A protein surface that mixes hydrocarbon with charge sets a binder two tasks: to cover nonpolar side chains, and to compensate any polar group that it takes out of water. The site considered here, on an RNA-binding protein from Cytophagia, is such a surface. It is mostly helical, with methionine, isoleucine and leucine lying among lysine, arginine, glutamate and glutamine. The binder is a nanobody. All structures and outcomes described here are computed, and none is measured experimentally.

Target sequence, possibly one domain of the protein: MKQKRVYKSRKSEPETVGSAISQMLKAFKIEGKFFETDLVNSWERVMGKAIANRTSKLYIRNKKLYVHISSAPLKHQLSMSREKILVLLTKEFGQQVVNEVIIK

Starting nanobody: EVQLVESGGGLVQAGGSLRLSCAASGFFFLGWDFGWYRQAPGKQRVVVASIKGDGSTNYPDSVKGRFTISRDNAKNTVYLQMNSLKPEDTAVYYCAKMGNSPGTPDHWGQGTQVTVSS

The predicted pose of the binder on its target:
Amino acid sequence: MKQKRVYKSRKSEPETVGSAISQMLKAFKIEGKFFETDLVNSWERVMGKAIANRTSKLYIRNKKLYVHISSAPLKHQLSMSREKILVLLTKEFGQQVVNEVIIK
Amino acid sequence: EVQLVESGGGLVQAGGSLRLSCAASGFFFLGWDFGWYRQAPGKQRVVVASIKGDGSTNYPDSVKGRFTISRDNAKNTVYLQMNSLKPEDTAVYYCAKMGNSPGTPDHWGQGTQVTVSS
Repeated sequence: MKQKRVYKSRKSEPETVGSAISQMLKAFKIEGKFFETDLVNSWERVMGKAIANRTSKLYIRNKKLYVHISSAPLKHQLSMSREKILVLLTKEFGQQVVNEVIIK
Repeated sequence: EVQLVESGGGLVQAGGSLRLSCAASGFFFLGWDFGWYRQAPGKQRVVVASIKGDGSTNYPDSVKGRFTISRDNAKNTVYLQMNSLKPEDTAVYYCAKMGNSPGTPDHWGQGTQVTVSS
């Protein structure tokens, strides 16, 4: 039979203190809720301040990222780029944390 | 990885025009500000045009009315139209991506040479 082992991979390499802390926070918060501050900072880092400043609401629910945009022209442009945004977010987090981006 | 690739430089007579292009990749182009900088030999790199994500632009007096920065969000490309060129415009021109700190570049292209002969 198999063995229920939590073979979490080889990490424990002190790459950075921030990386280790980030992994622990993800483990504690992966249950469908993201640290709001971490999400906002990641959104700004990926999308830039210009888009972040026009983002009125940002949250994850049921593995979907909901993004509320206060500018109608920007909303349209982002809606046309949802797949690219998803790719960039997956790259930022090192794994896919949402499967869809919803622009409202 | 962020890449900025300039093109369109060359030799031009005084009074002439050139259009520089900066093809950008590796980031979500629409959300970021850009600038064109130039550096003559032995001098500091200085801004000659900037454009924000909302399309607003800024120029120093030395080039205002002659240089126009623009962006094509569909092609992920930033342009610098340079008209009425003068010998003092001779420099290496660099495309810059601004970071999230205002007016602070965080990535640069390799530069393209512009030489204006009298």

Residues are numbered sequentially along each chain, without an antibody numbering scheme. At the start, the binder's Phe28, in the CDR1 loop, lies against target Met47, Ile51, Leu78, Ser81, Lys84, Ile85 and Leu88. In the same loop, Leu30 meets target Ile51, Leu74 and Gln77, and Trp32 covers target Met47 and Gly48. Asn100, in CDR3, touches and hydrogen-bonds to target Glu44 and Lys49. Each variant makes one substitution in the template, meaning the best design so far, and is compared with it.

## Variant 1: F27Q

F27Q is predicted to bind worse than the starting design, which remains the template. Phe27, in CDR1, only grazes target Lys84 and Leu88, and the glutamine variant cannot be placed reliably on the target. Such light contact explains little, although the ring may help to shape the loop.

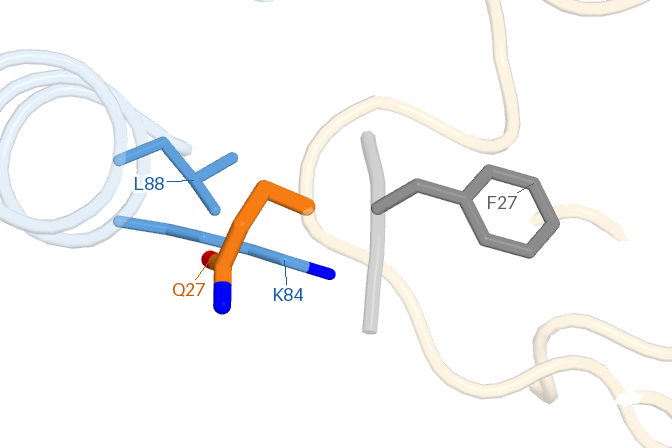
F27Q overlaid on the template's pose near target Lys84 and Leu88, with the old side chain gray, the new one orange and target residues blue. Here and below, any dashes link polar atoms that lie close in one sampled model; the description keeps to bonds found in a majority of the models.

## Variant 2: F29V

F29V is expected to enhance affinity. Neither side chain at this CDR1 position keeps a contact with the target, but other residues adjust. Binder Phe28 and Trp32 gain hydrogen bonds to the backbone of target Val46, and binder Phe27 settles against that valine. In exchange, Phe28 leaves target Ile51, Trp32 leaves target Met47, and binder Asn100 loses its bond to the backbone of target Lys49. Valine probably acts indirectly, by changing how the loop sits. The template now includes F29V.

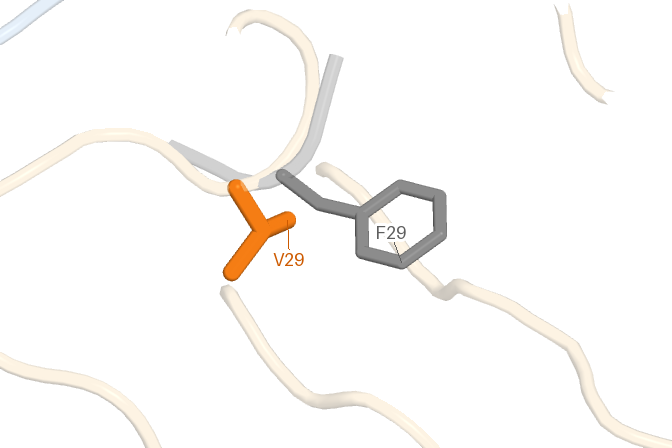
F29V, with no target residue near enough to be drawn.

## Variant 3: G53T

With G53T, the nanobody is predicted to bind far better. Gly53, in CDR2, has no lasting contact with the target, whereas threonine rests against target Ala50. An alanine methyl group is a natural partner for a short, partly nonpolar side chain, and replacing glycine may also stiffen the loop. G53T is carried forward alongside F29V.

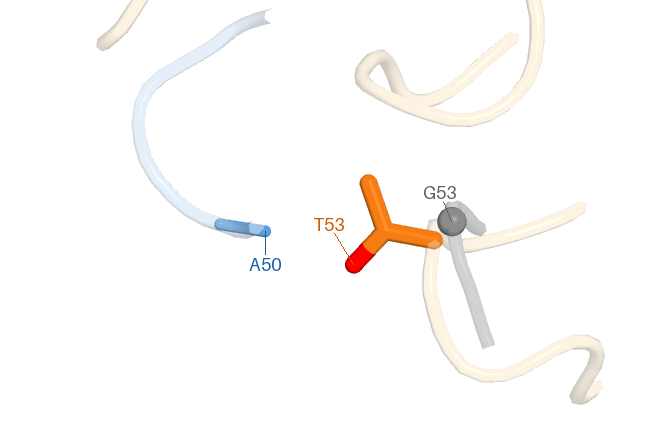
G53T beside target Ala50.

## Variant 4: G31S

G31S is predicted to be severely damaging and is set aside. Gly31, in CDR1, brushes target Met47, Gly48 and Ile51, and with serine no dependable binding geometry emerges. The loop may pass too close to the target to admit a side chain, or it may need backbone angles that only glycine adopts easily.

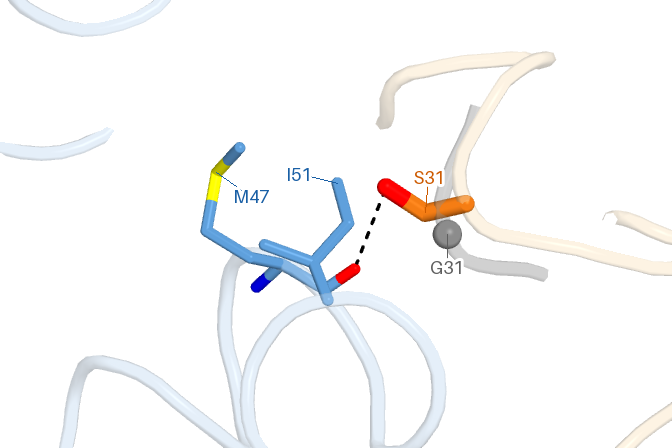
G31S with target Met47 and Ile51.

## Variant 5: L30R

L30R is expected to reduce affinity sharply, so the template keeps leucine. In the template, this CDR1 residue lies against target Ile51 and Gln77, while the arginine complex is too uncertain to yield contacts. A long cationic side chain plausibly fits poorly beside an isoleucine, on a face that already carries lysines.

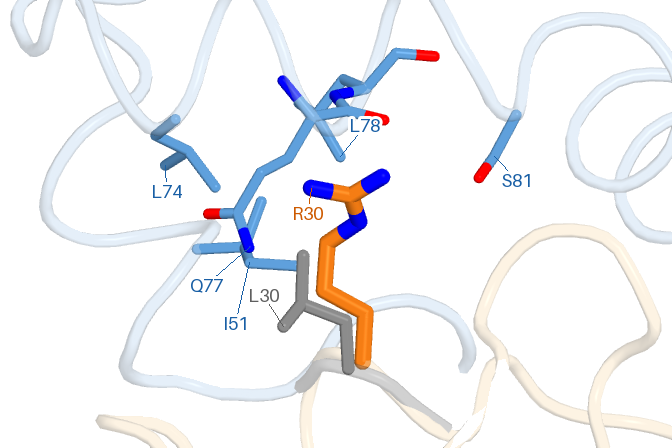
L30R overlaid on the template's pose, with target Ile51, Leu74, Gln77, Leu78 and Ser81.

## Variant 6: F28L

F28L is far inferior by the score and is not retained. Binder Phe28 spans target Met47, Leu78, Ser81, Lys84, Ile85 and Leu88, and its backbone hydrogen-bonds to that of target Val46. Leucine loses Leu78, Ile85 and the backbone bond. Binder Phe27 and Trp32 also release Val46, and framework Asn76 parts from target Lys84, although Trp32 regains target Met47 and binder Asn100 its bond to the target's Lys49 backbone. Hydrophobicity alone seems insufficient without the reach of the ring.

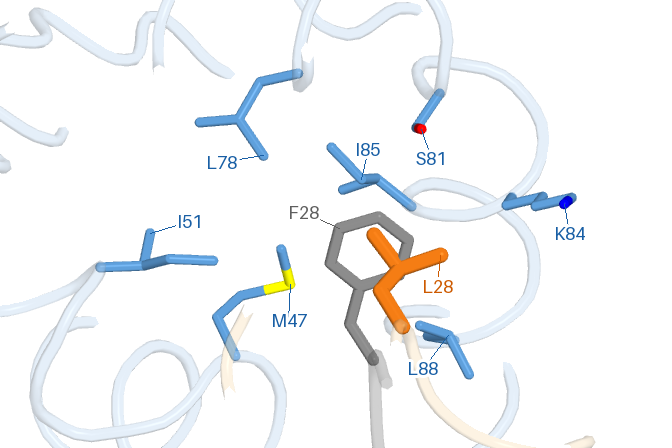
F28L among target Met47, Ile51, Leu78, Ser81, Lys84, Ile85 and Leu88.

## Variant 7: W32L

W32L is expected to hurt binding badly, and the template stands. Binder Trp32 covers target Gly48 and hydrogen-bonds to the backbone of target Val46. The leucine variant has no trustworthy placement. Glycine leaves the target's main chain exposed, which should suit a flat ring bearing a hydrogen-bond donor, and leucine supplies neither feature.

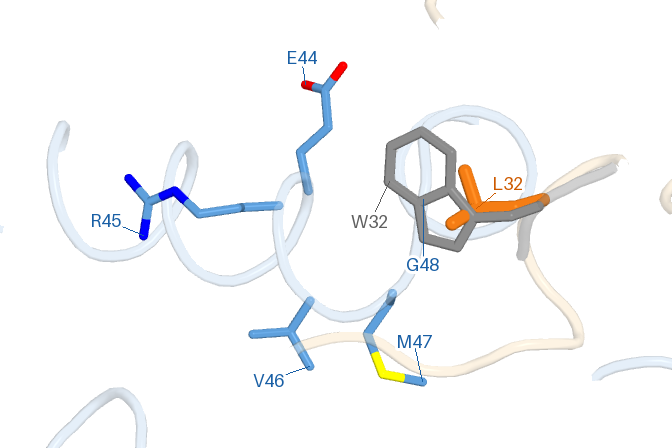
W32L with target Glu44, Arg45, Val46, Met47 and Gly48.

## Variant 8: L30V

The L30V variant is predicted to bind much worse and is dropped. Valine keeps leucine's contact with target Ile51 but no longer reaches Gln77. Binder Phe27, Phe28 and Trp32 all lose their hold on target Val46, hydrogen bonds included. New contacts, from Phe28 to target Ile51, Trp32 to target Met47 and the binder's Asn73 backbone to target Gln77, apparently do not compensate. The shorter, β-branched side chain may reseat the whole loop.

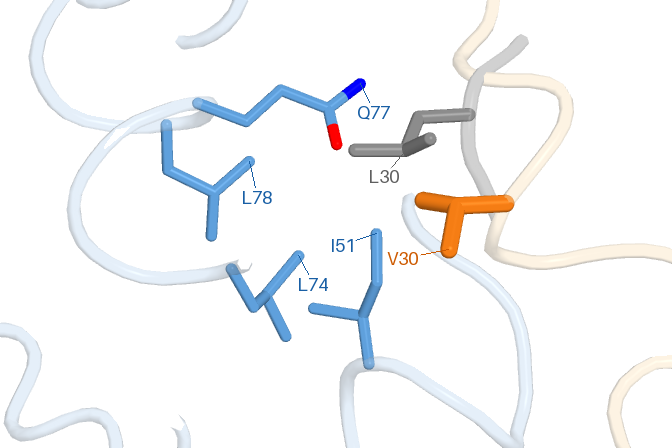
L30V with target Ile51, Leu74, Gln77 and Leu78.

## Variant 9: L30F

L30F is predicted to be highly damaging, leaving the template unchanged. Where leucine meets target Ile51 and Gln77, phenylalanine gives no well-defined complex. Taken with valine, this suggests that a nonpolar side chain is not enough at position 30 and that shape matters.

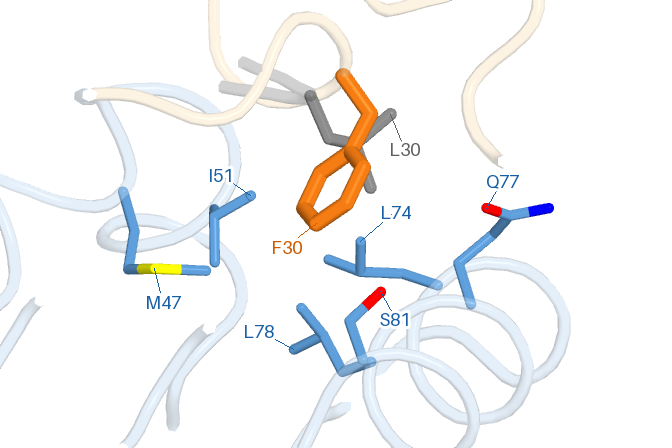
L30F with target Met47, Ile51, Leu74, Gln77, Leu78 and Ser81.

## Variant 10: G31V

G31V is expected to reduce affinity greatly, and glycine stays. Its light approach to target Met47, Gly48 and Ile51 gives way to an uncertain arrangement of the two proteins. Since nonpolar valine fares as poorly as polar serine, the likely obstacle is space or backbone conformation.

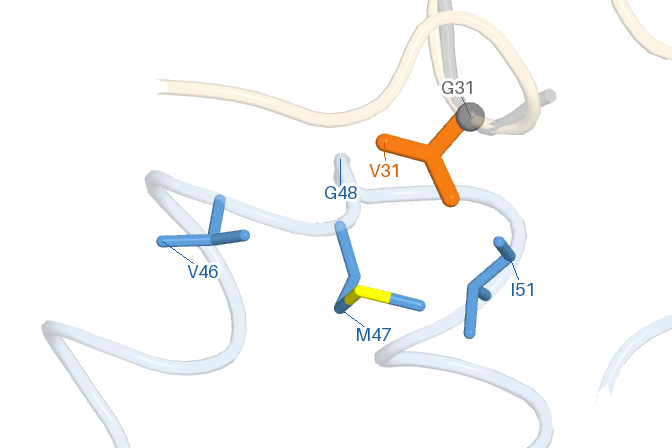
G31V overlaid on the template's pose, with target Val46, Met47, Gly48 and Ile51.

## Variant 11: L30Y

By the score, L30Y is inferior to the template, and it is not adopted. Tyrosine keeps the contact with target Gln77 but trades Ile51 for Leu74, while binder Phe28 gains target Ile51 and loses Lys84. The penalty is milder than for phenylalanine. The hydroxyl may favor a more exposed ring position, though the contacts do not establish this.

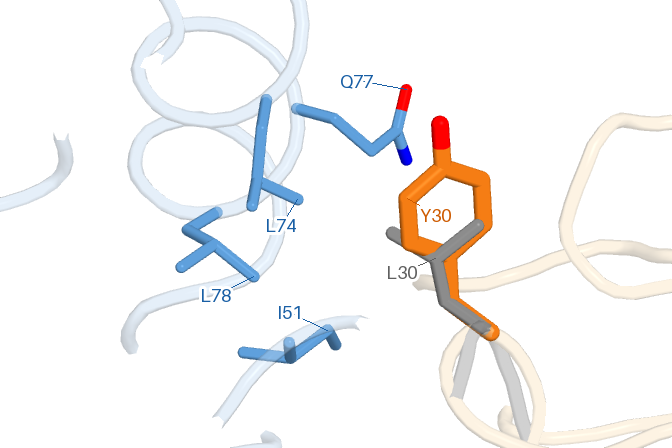
L30Y with target Ile51, Leu74, Gln77 and Leu78.

## Variant 12: M98D

M98D is predicted to be tolerated, with essentially no change in binding. Neither methionine nor aspartate at this CDR3 position engages the target persistently, which may be why a new charge matters so little. With nothing gained, the template keeps Met98.

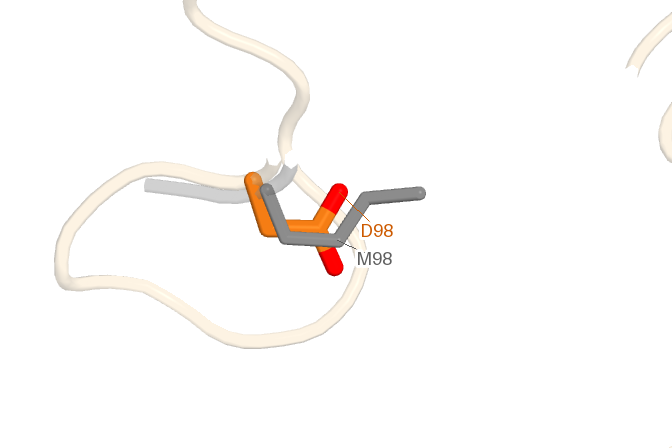
M98D, with no target residue within drawing range.

## Variant 13: L30D

L30D is expected to hurt binding and is not carried forward. Aspartate replaces leucine's packing against target Ile51 and Gln77 with a hydrogen bond to Gln77 and a salt bridge to target Lys84. Binder Phe28 adds contacts with target Val46 and Ile51, and Trp32 with target Met47, but binder Phe27 leaves Val46 and Asn76 leaves Lys84. The polar bonds probably repay only part of the cost of lost packing and of desolvating a carboxylate. Aspartate and tyrosine, the milder substitutions here, both still reach Gln77.

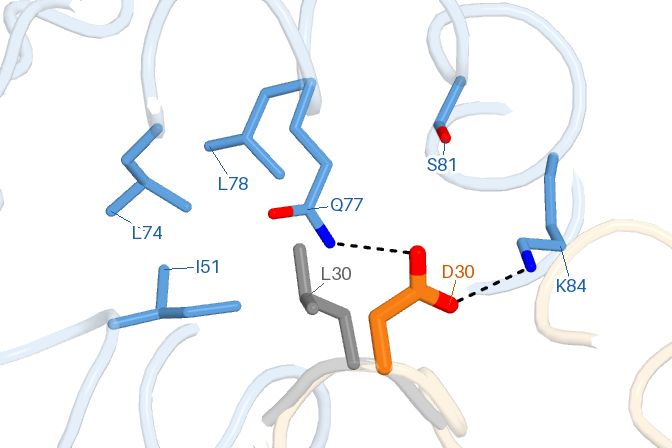
L30D with target Ile51, Leu74, Gln77, Leu78, Ser81 and Lys84.

## Variant 14: F34M

F34M is predicted to be advantageous. This CDR1 position has no stable target contact before or after the change. Nearby, binder Phe28 gains target Ile51 and gives up Lys84, and binder Phe27 leaves target Val46. Flexible methionine may alter packing within the nanobody and let Phe28 settle toward more nonpolar partners, but the evidence is indirect. F34M joins F29V and G53T in the template.

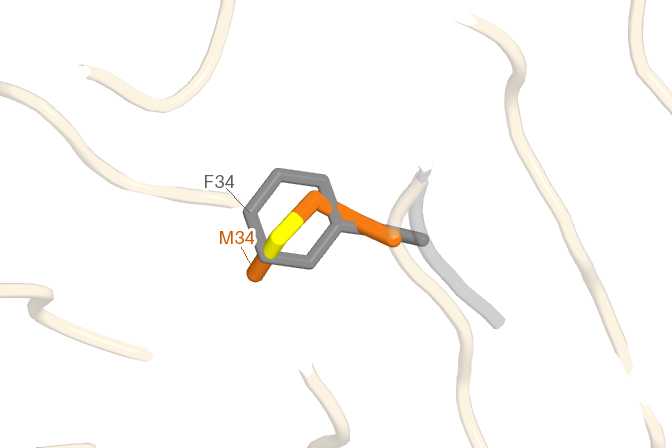
F34M, with no target residue close enough to appear.

## Variant 15: F28L

In the template containing Met34, F28L is predicted to bind far worse and is rejected. Leucine keeps target Met47 and Leu88 and picks up Lys84, but loses Ile51, Leu78, Ser81, Ile85 and the backbone bond to Val46. Binder Trp32 also loses its bond to Val46, and binder Asn76 its contact with Lys84. As in variant 6, the ring appears both to fill the nonpolar patch and to hold the loop in register.

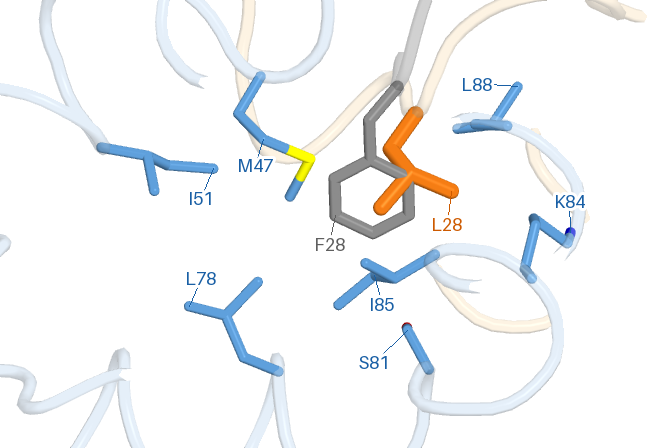
F28L among target Met47, Ile51, Leu78, Ser81, Lys84, Ile85 and Leu88.

## Variant 16: W32Y

W32Y is expected to leave affinity about the same, so Trp32 remains. Tryptophan lies against target Arg45 and Gly48 and bonds to the Val46 backbone. Tyrosine still covers Gly48 and bonds instead to the backbone of target Glu44 and Arg45, while binder Asn100 loses its packing against target Lys49. One aromatic hydrogen-bond donor can apparently stand in for another, even with different backbone partners.

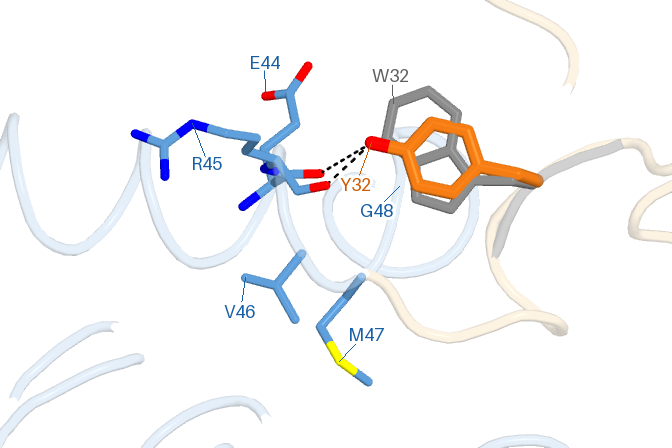
W32Y with target Glu44, Arg45, Val46, Met47 and Gly48.

## Variant 17: G31R

G31R is far inferior by the score, and the template is unaltered. Binder Gly31 skims target Met47, Gly48, Lys49 and Ile51, whereas the arginine variant cannot be positioned with any certainty. Repulsion from Lys49 could contribute, but the results for uncharged serine and valine point to the loss of glycine itself.

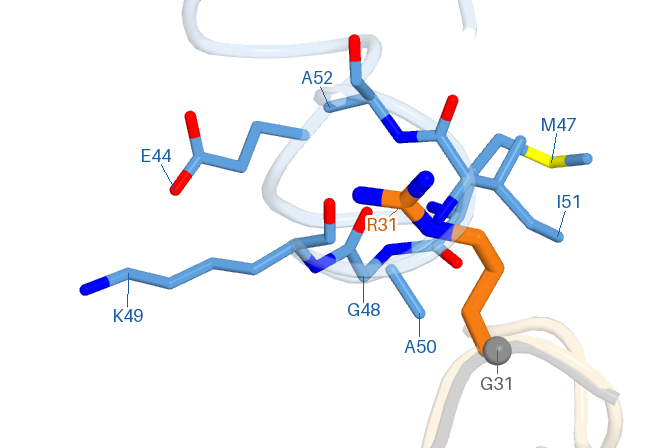
G31R overlaid on the template's pose, with target Glu44, Met47, Gly48, Lys49, Ala50, Ile51 and Ala52.

## Variant 18: W32L

With Met34 present, W32L is expected to reduce affinity steeply, and it is not kept. Leucine still touches target Gly48 but lacks tryptophan's contact with Arg45 and its bond to the Val46 backbone. The contrast with tyrosine suggests a need for a ring, a hydrogen-bond donor or both, since leucine removes the two together.

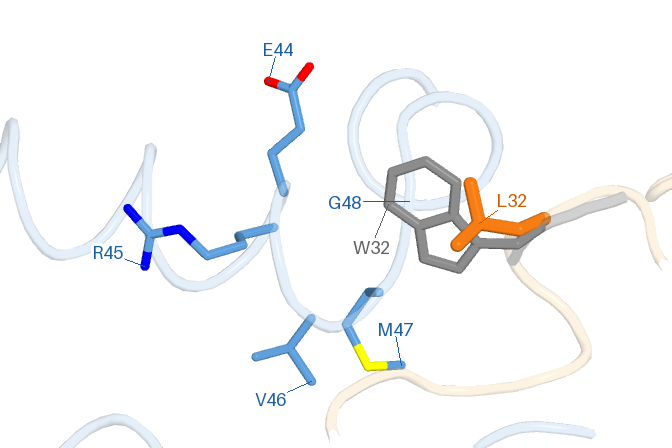
W32L with target Glu44, Arg45, Val46, Met47 and Gly48.

## The resulting interface

The best design overall is variant 14, which carries F29V, F34M and G53T and is predicted to bind far better than the start.

Its sequence: EVQLVESGGGLVQAGGSLRLSCAASGFFVLGWDMGWYRQAPGKQRVVVASIKTDGSTNYPDSVKGRFTISRDNAKNTVYLQMNSLKPEDTAVYYCAKMGNSPGTPDHWGQGTQVTVSS

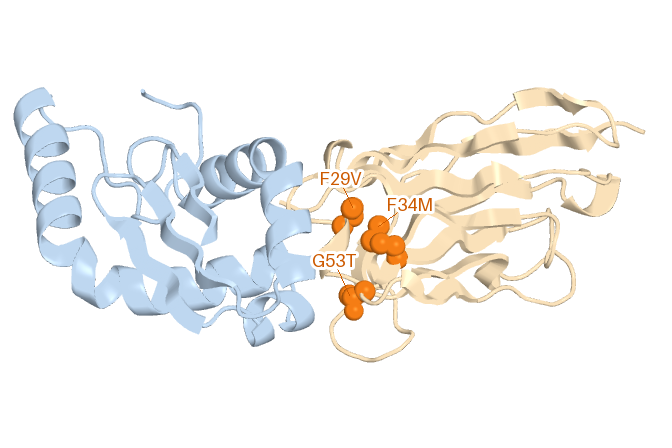
The whole final complex, with the target pale blue, the binder pale orange and the side chains that differ from the start as orange spheres.

In this confidently modelled interface, CDR1 does most of the work. The predictions favor phenylalanine at binder position 28, spread across the target's nonpolar patch of Met47, Ile51, Leu78, Ile85 and Leu88, with its backbone bonded to Val46. They favor leucine at 30, reaching both target Ile51 and Gln77, and glycine at 31. At 32 they favor tryptophan or tyrosine, covering target Gly48 and bonding to the nearby backbone.

Around this core, threonine at 53 adds a contact with target Ala50 and a large predicted gain. Valine at 29 and methionine at 34 are preferred to phenylalanine, probably through their effect on the loop. Binder Asn76 and Asn100 touch target Lys84 and Lys49 respectively, but their importance is untested.

The predictions disfavor glutamine at 27, leucine in place of the rings at 28 and 32, and every side chain tried at 31. They also disfavor every tested replacement of Leu30, even one that offers a salt bridge.